# Designing a minibinder for a DUF6265 domain

The target is a DUF6265 domain-containing protein from unclassified Luteitalea.

Target sequence: MLTLLLAGLTSVMAEQPQLEGLAWLGGCWQSTAGTRVVTEMWMPADGGVMIGGGRTVVAGQARAFEHLRIRADGEALVYTAVPSGQRETDFRSTATRATGFTVENLAHDFPQRIVYTRTGDASFTARVEGPGPNGPRGFDLAFRRVPCESAPPK

Starting 77-residue binder: MKKKLPISEENFEKLFKKFIKKYPNYSKEEFREELIEFFNDSPNAKFIIGVLYSLAREEYGKKLKTIEEIKEFIKKI

Every structure here is a computed model, and every binding outcome is a prediction, not a measurement.

## The target's arginines and phenylalanines

Q: The starting binder is the first incumbent, the best design so far. What follows from the edits E33->K, N44->G, I49->V and T66->S? E33 forms a salt bridge with target R63, N44 rests against R36, I49 against F110 and F139, and T66 against P131 and G132.

A: Predicted affinity is lower, so the incumbent stays. K33 loses the bridge and S66 only grazes the target, while G44 makes a backbone hydrogen bond to R36 and V49 still meets both phenylalanines. Reversing a charge beside an arginine is a plausible cost.

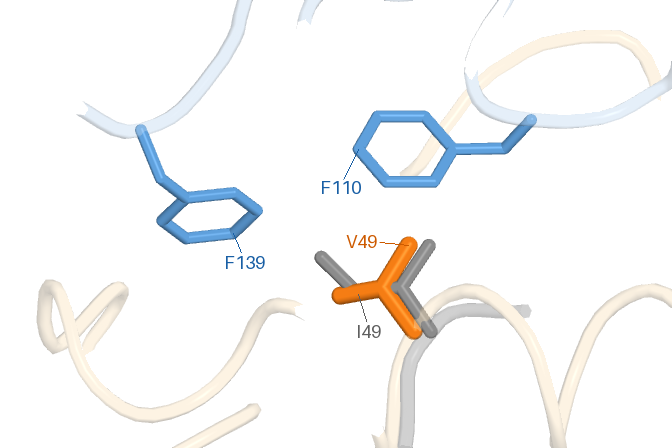
I49->V is shown near target F110 and F139, with the old side chain gray, the new one orange and target residues blue. Here and below, any dashes link polar atoms that lie close in one sampled model; the description keeps to bonds found in a majority of the models.

Q: How does a mutant with E30->L, K46->L, F47->V and K65->I fare? E30 lies against target R63, K46 pairs with E66 and touches V128, F47 contacts A64 and P83, and K65 brushes P131.

A: It is predicted to bind far worse. The model cannot place it reliably, so new contacts are unknown. Losing the F47 ring or the acid near R63 may be responsible.

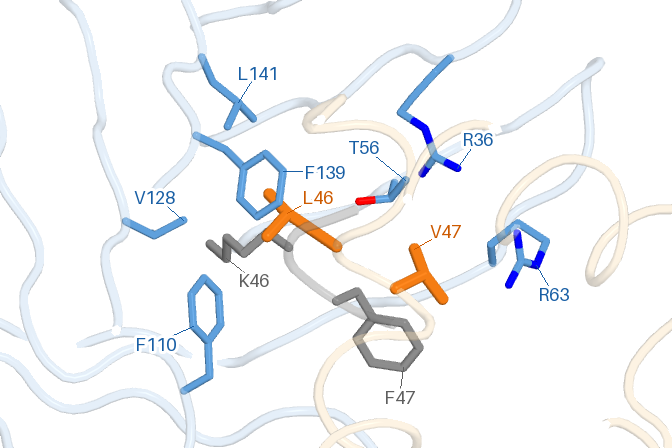
F47->V and K46->L are shown with target residues including F110, V128 and F139.

Q: What about E34->D, A45->S and I49->T? E34 bridges target R36 and R63, A45 has no lasting contact, and I49 covers F110 and F139.

A: Predicted binding is much weaker, with no trustworthy pose. A shorter acid and new hydroxyls are modest changes, and the contacts do not explain so large a drop.

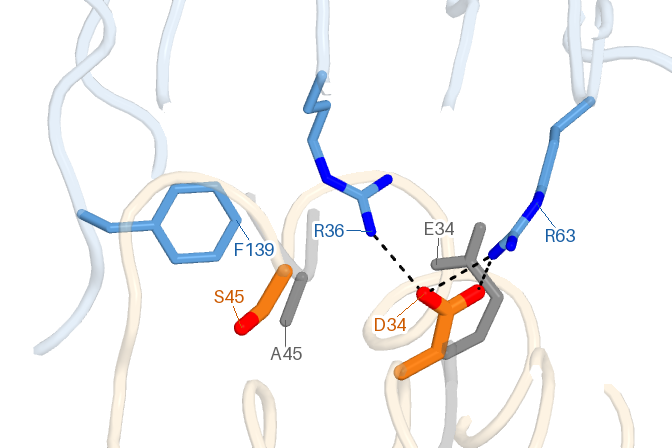
E34->D and A45->S are shown with target R36, R63 and F139.

## The binder's middle helices

Q: Helix 3 receives I49->R, V51->Q and Y53->K. I49 sits on target F110 and F139, V51 skims Q86, and Y53 lies against D109 and F110. Which way does the prediction move?

A: The combination is predicted to be strongly deleterious, and its placement is uncertain. Charged side chains are costly to remove from water, which probably makes them poor partners for this aromatic patch.

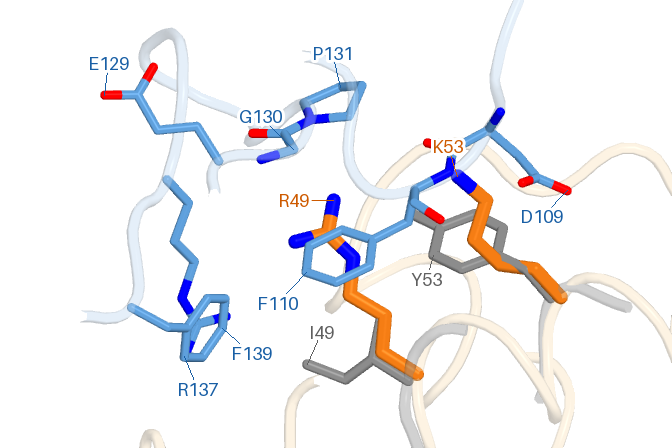
I49->R and Y53->K are laid onto the incumbent's pose near target D109, F110 and F139.

Q: And E30->F, E34->K, E37->M and G50->P? E30 touches target R63, and E34 pairs with R36 and R63. E37 only grazes R36, as G50 does Q86 and F110.

A: Predicted affinity is far lower, and no dependable complex emerges. Helix 2 trades acids for neutral and positive groups opposite arginines, while proline may distort helix 3. Either could account for it.

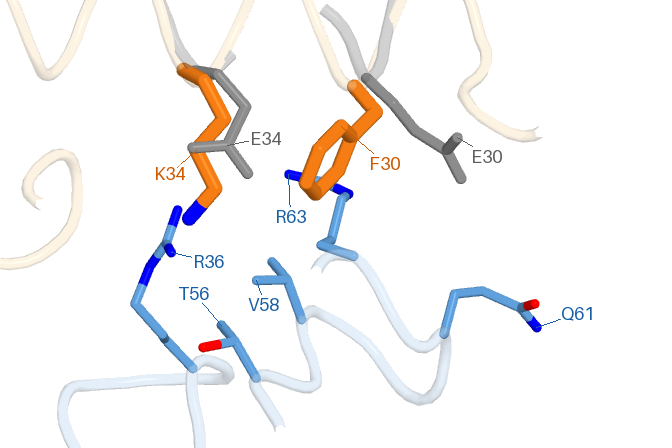
E34->K and E30->F are laid onto the incumbent's pose near target R36 and R63.

Q: What happens with Y26->R, E30->A and Y53->H? Y26 and E30 both lean on target R63, Y26 also hydrogen-bonding to its backbone, and Y53 contacts D109 and F110.

A: This mutant is predicted to bind much worse, again without a credible pose. Adding a positive charge and removing a negative one near R63 is a likely cause.

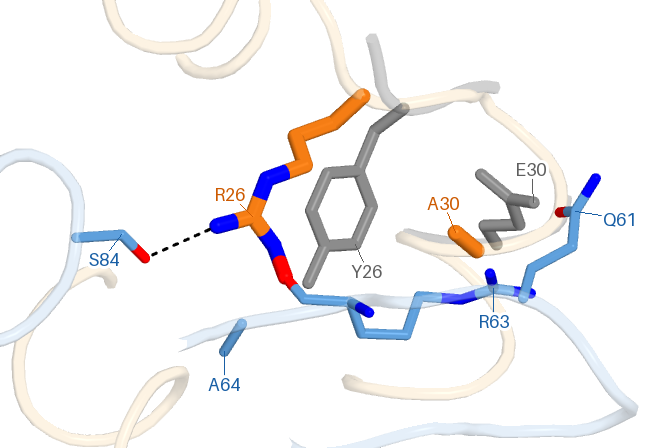
Y26->R and E30->A are shown with target Q61, R63, A64 and S84.

## The target's S84–R87 loop and its neighbors

Q: Y23 hydrogen-bonds to the backbone of target S84 and rests on S84 and G85. V51 brushes Q86, and S54 has no steady partner. What do Y23->N, V51->A and S54->Q do?

A: Predicted binding is stronger, and all three edits enter the new incumbent. N23 and A51 hardly reach the loop, but Q54 lies against Q86 and hydrogen-bonds to the backbone of G85 and R87. Binder F47 also gains a backbone hydrogen bond to Q86. Glutamine's reach probably compensates for the lost tyrosine contacts.

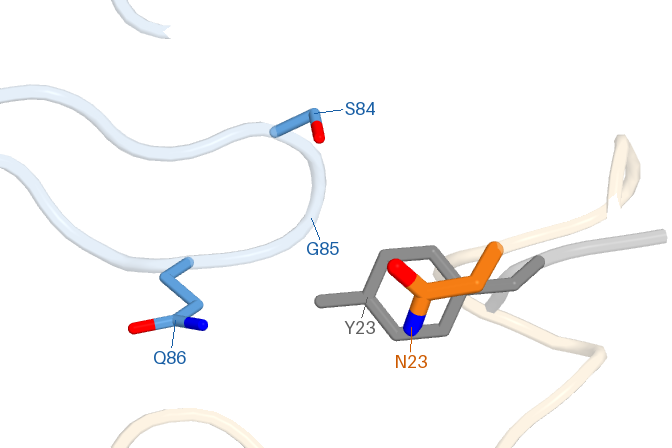
Y23->N is shown with target S84, G85 and Q86.

Q: Where do E33->T, E34->Q, D41->G and F47->T lead? E33 pairs with target R63, E34 with R36 and R63, and D41 with R137. F47 contacts A64, P83, S84 and Q86.

A: They lead to far lower predicted affinity and an unresolved pose. Arginine partners and an aromatic contact disappear together, so the blame cannot be divided.

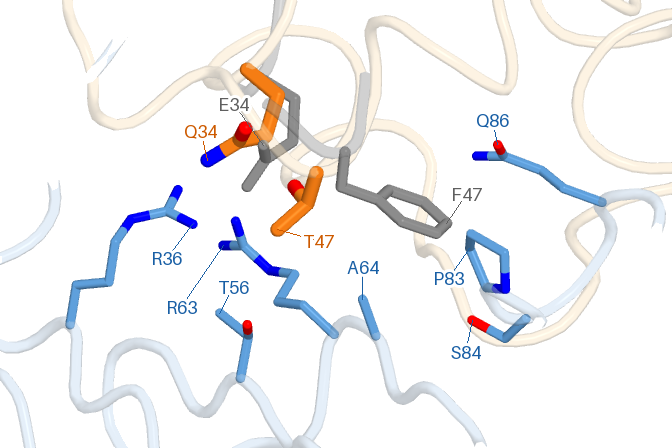
F47->T and E34->Q are laid onto the incumbent's pose near target R36, R63, A64 and P83.

## The strands around target F139

Q: Consider E34->D, N44->Y, K46->I and I49->T. E34 bridges target R36 and R63, N44 touches R36, K46 pairs with E66 and meets V128, and I49 covers F110 and F139. What is the result?

A: The mutant is predicted to bind better and becomes the incumbent, with all four edits. D34 keeps its bridges and T49 still touches F110. Y44 spreads over A33, R36 and L141, and I46 over V128, F139 and L141. The added nonpolar contact likely outweighs the lost bridge to E66.

E34->D and I49->T appeared earlier with A45->S and a much weaker prediction. That casts suspicion on S45, although the new neighbors might instead be compensating for them.

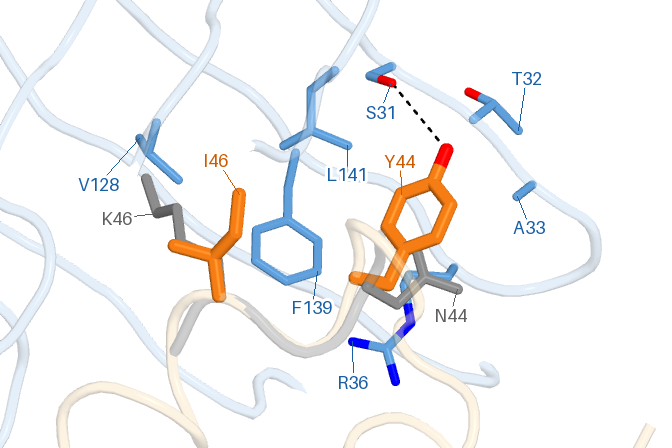
K46->I and N44->Y are shown with target A33, R36, V128, F139 and L141.

Q: How do Y26->F, D41->L and Q54->N compare? Y26 rests on target R63, D41 pairs with R137, and Q54 touches Q86 and bonds to the G85 and R87 backbone.

A: They are predicted to be deleterious, and the incumbent holds. F26 keeps its contact, but L41 cannot form the salt bridge. N54 still touches Q86 yet loses the hydrogen bonds, presumably because it is shorter. Either loss could matter.

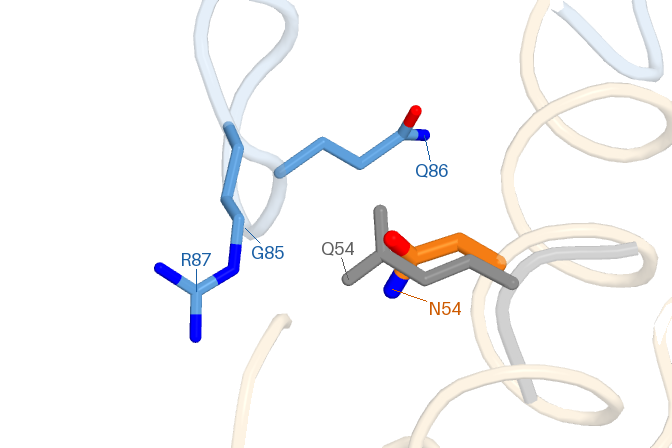
Q54->N is shown with target G85, Q86 and R87.

## The target's A107–F110 and P131–P133 loops

Q: What comes of K22->R, S42->V, K63->I and I67->P? K22 touches target G85, and I67 sits on F110 and F139. S42 skims F139, and binder K63 skims A107 and D109.

A: The set is predicted to be neutral and is not kept. R22 stays on G85, V42 grazes R137, I63 has no stable contact, and P67 shifts to P131 and G132. Binder D41 loses its R137 bridge, while P43 and Y44 pick up F139. Gains and losses may simply cancel.

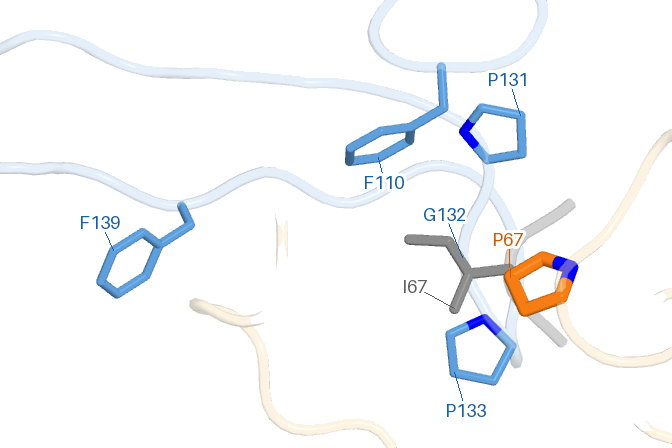
I67->P is shown with target F110, P131, G132, P133 and F139.

Q: Neither K4 nor I36 steadily touches the target, while Y53 lies on its D109 and F110. What is the effect of K4->E, I36->L and Y53->V?

A: Predicted affinity is higher, and the incumbent takes all three edits. E4 and L36 still make no steady contact, and V53 keeps only D109. Elsewhere, binder F38 gains target F139, P43 gains L141 and Y44 gains S31. The edited residues' contacts do not explain the gain, but the binder may seat itself differently.

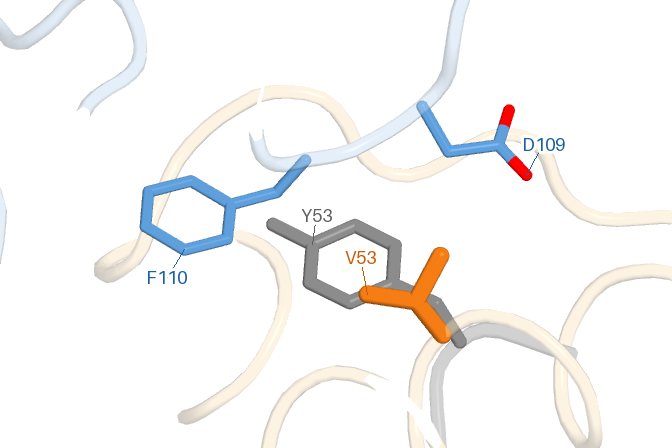
Y53->V is shown with target D109 and F110.

Q: What of F47->Y, T66->R and I67->V? F47 contacts target A64, P83, S84 and Q86, and T66 touches P131. I67 now spans F110, R137, G138 and F139.

A: Predicted binding is far weaker. Y47 retains only A64, R66 stays on P131, and V67 merely brushes P131 and R137. Binder K63 and L64 also lose hydrogen bonds to the backbone of target A107 and F110. The added hydroxyl may fit poorly, or the smaller valine may loosen this end of the interface.

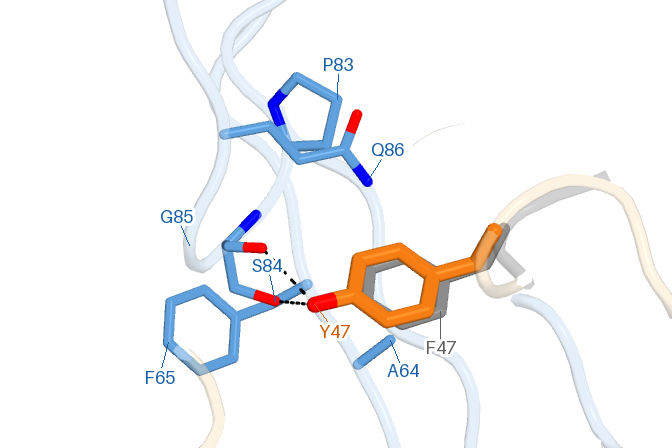
F47->Y is shown with target A64, F65 and the P83–Q86 segment.

## The surface around target R36 and R63

Q: K22 rests on target G85, D34 bridges R36 and R63, and F38 meets F139. How does the binder respond to K22->L, D34->W and F38->V?

A: It is predicted to bind much worse. L22 and V38 have no lasting contact. W34 lies against R36 but cannot pair with its charge, and binder E33 loses its R63 bridge too. Bulk seems a poor substitute for an acid here, though the lost F38 ring may contribute.

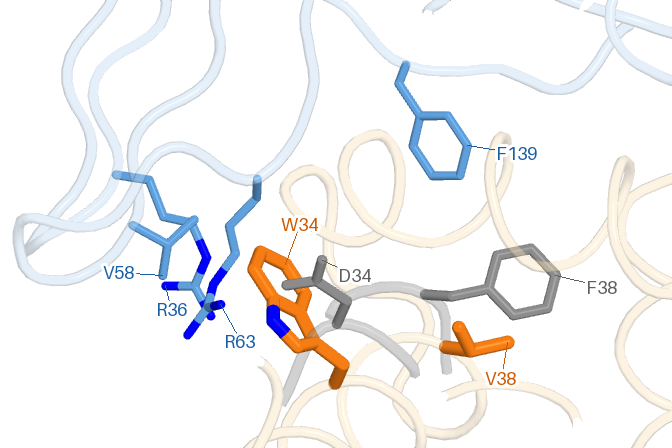
D34->W and F38->V are shown with target R36, V58, R63 and F139.

Q: What do N25->T, E30->D, R57->Y and E68->Q bring? N25 has no steady contact, E30 now bridges target R63, R57 pairs with D109 while sitting near positive R87, and E68 touches P133.

A: Predicted affinity is much lower. D30 touches R63 without a salt bridge, Y57 only grazes R87, and neither T25 nor Q68 holds a contact. Binder D34 also loses its bridge to R36. The lost charge pairs probably outweigh any relief from repulsion at R87.

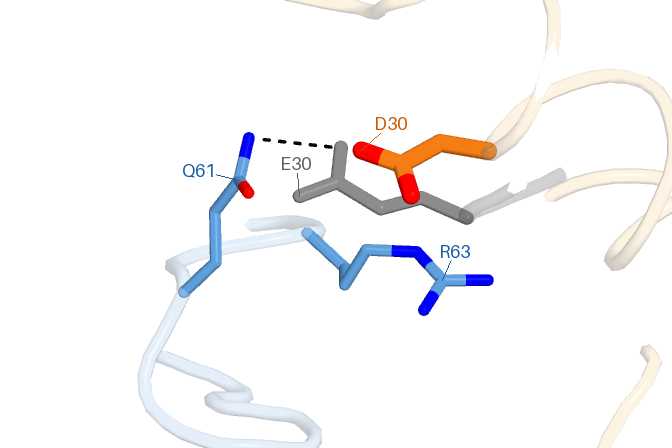
E30->D is shown with target Q61 and R63.

Q: And with Y26->F, E30->R and E58->M? Y26 leans on target R63, E30 pairs with it, and E58 pairs with R87.

A: These edits are predicted to be strongly deleterious. F26 preserves its contact. R30 hydrogen-bonds to Q61 but puts positive charge beside R63, and M58 scarcely reaches R87. Repulsion and lost salt bridges are the likely reasons.

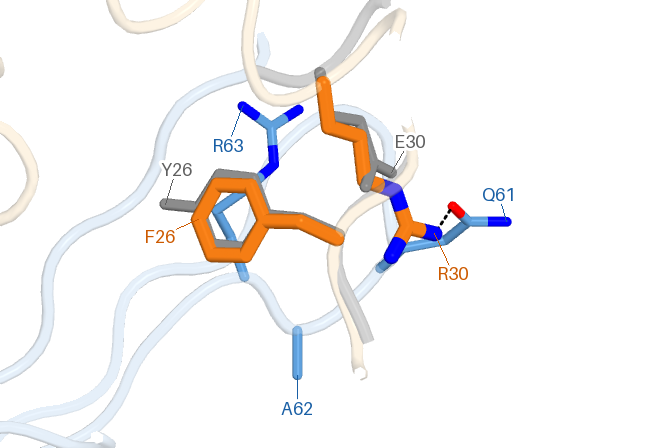
E30->R and Y26->F are shown with target Q61, A62 and R63.

Q: What is the outcome of N25->D, A45->F and L64->H? N25 has no steady partner, A45 now sits on target F139, and L64 shares a backbone-to-backbone hydrogen bond with F110.

A: The mutant is predicted to bind far worse. D25 finds no partner, and H64 loses the hydrogen bond, only skimming D109. F45 contacts R36, T56 and R63 instead of F139, while binder F38 and P43 lose F139 and L141. The ring may be too large for alanine's place.

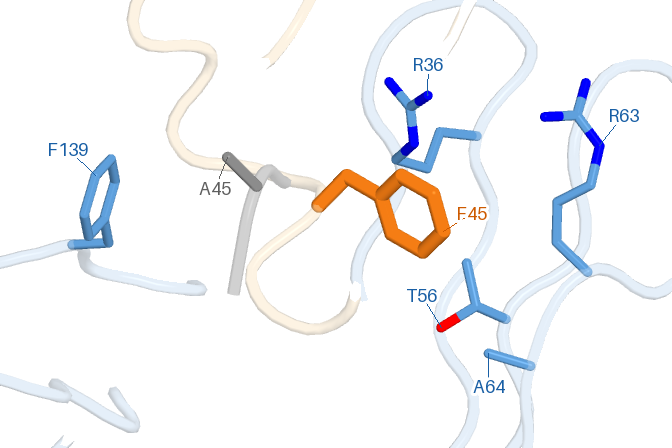
A45->F is shown with target R36, T56, R63, A64 and F139.

## The whole interface

The best design carries K4->E, Y23->N, E34->D, I36->L, N44->Y, K46->I, I49->T, V51->A, Y53->V and S54->Q. It is predicted to bind far better than the starting binder, with a confidently modeled interface.

Final sequence: MKKELPISEENFEKLFKKFIKKNPNYSKEEFREDLLEFFNDSPYAIFITGALVQLAREEYGKKLKTIEEIKEFIKKI

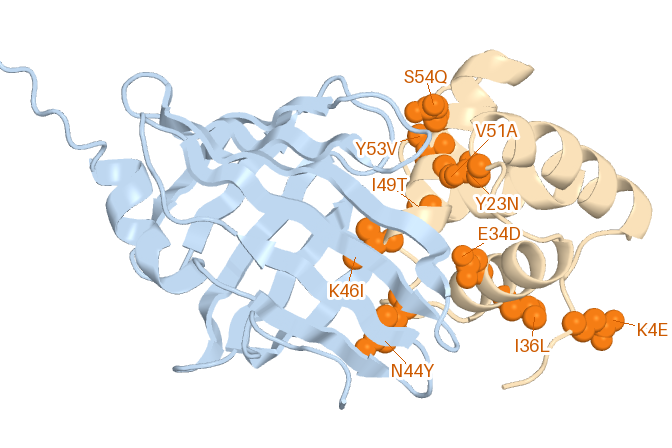
The final complex shows the target in pale blue, the binder in pale orange and the changed side chains as orange spheres.

Every mutant combines several edits, so preferences at single positions remain inferences. The predictions favor acids opposite the target's arginines: binder E30 and E33 at R63, D34 at R36 and R63, and E58 at R87. The D41 bridge to R137 appears more dispensable.

They also favor nonpolar cover over target F110, V128, F139 and L141, supplied by binder F38, Y44, a small A45, I46 and I67, with threonine tolerated at 49. Binder F47 suits target A64 and P83, and Q54 is long enough to hydrogen-bond to the G85–R87 backbone. Binder R57 and L64 hold the other loop at D109 and F110.

The predictions argue against positive charge near target R36 and R63, charged groups on its aromatic patch, bulk at binder position 45, and replacing F47.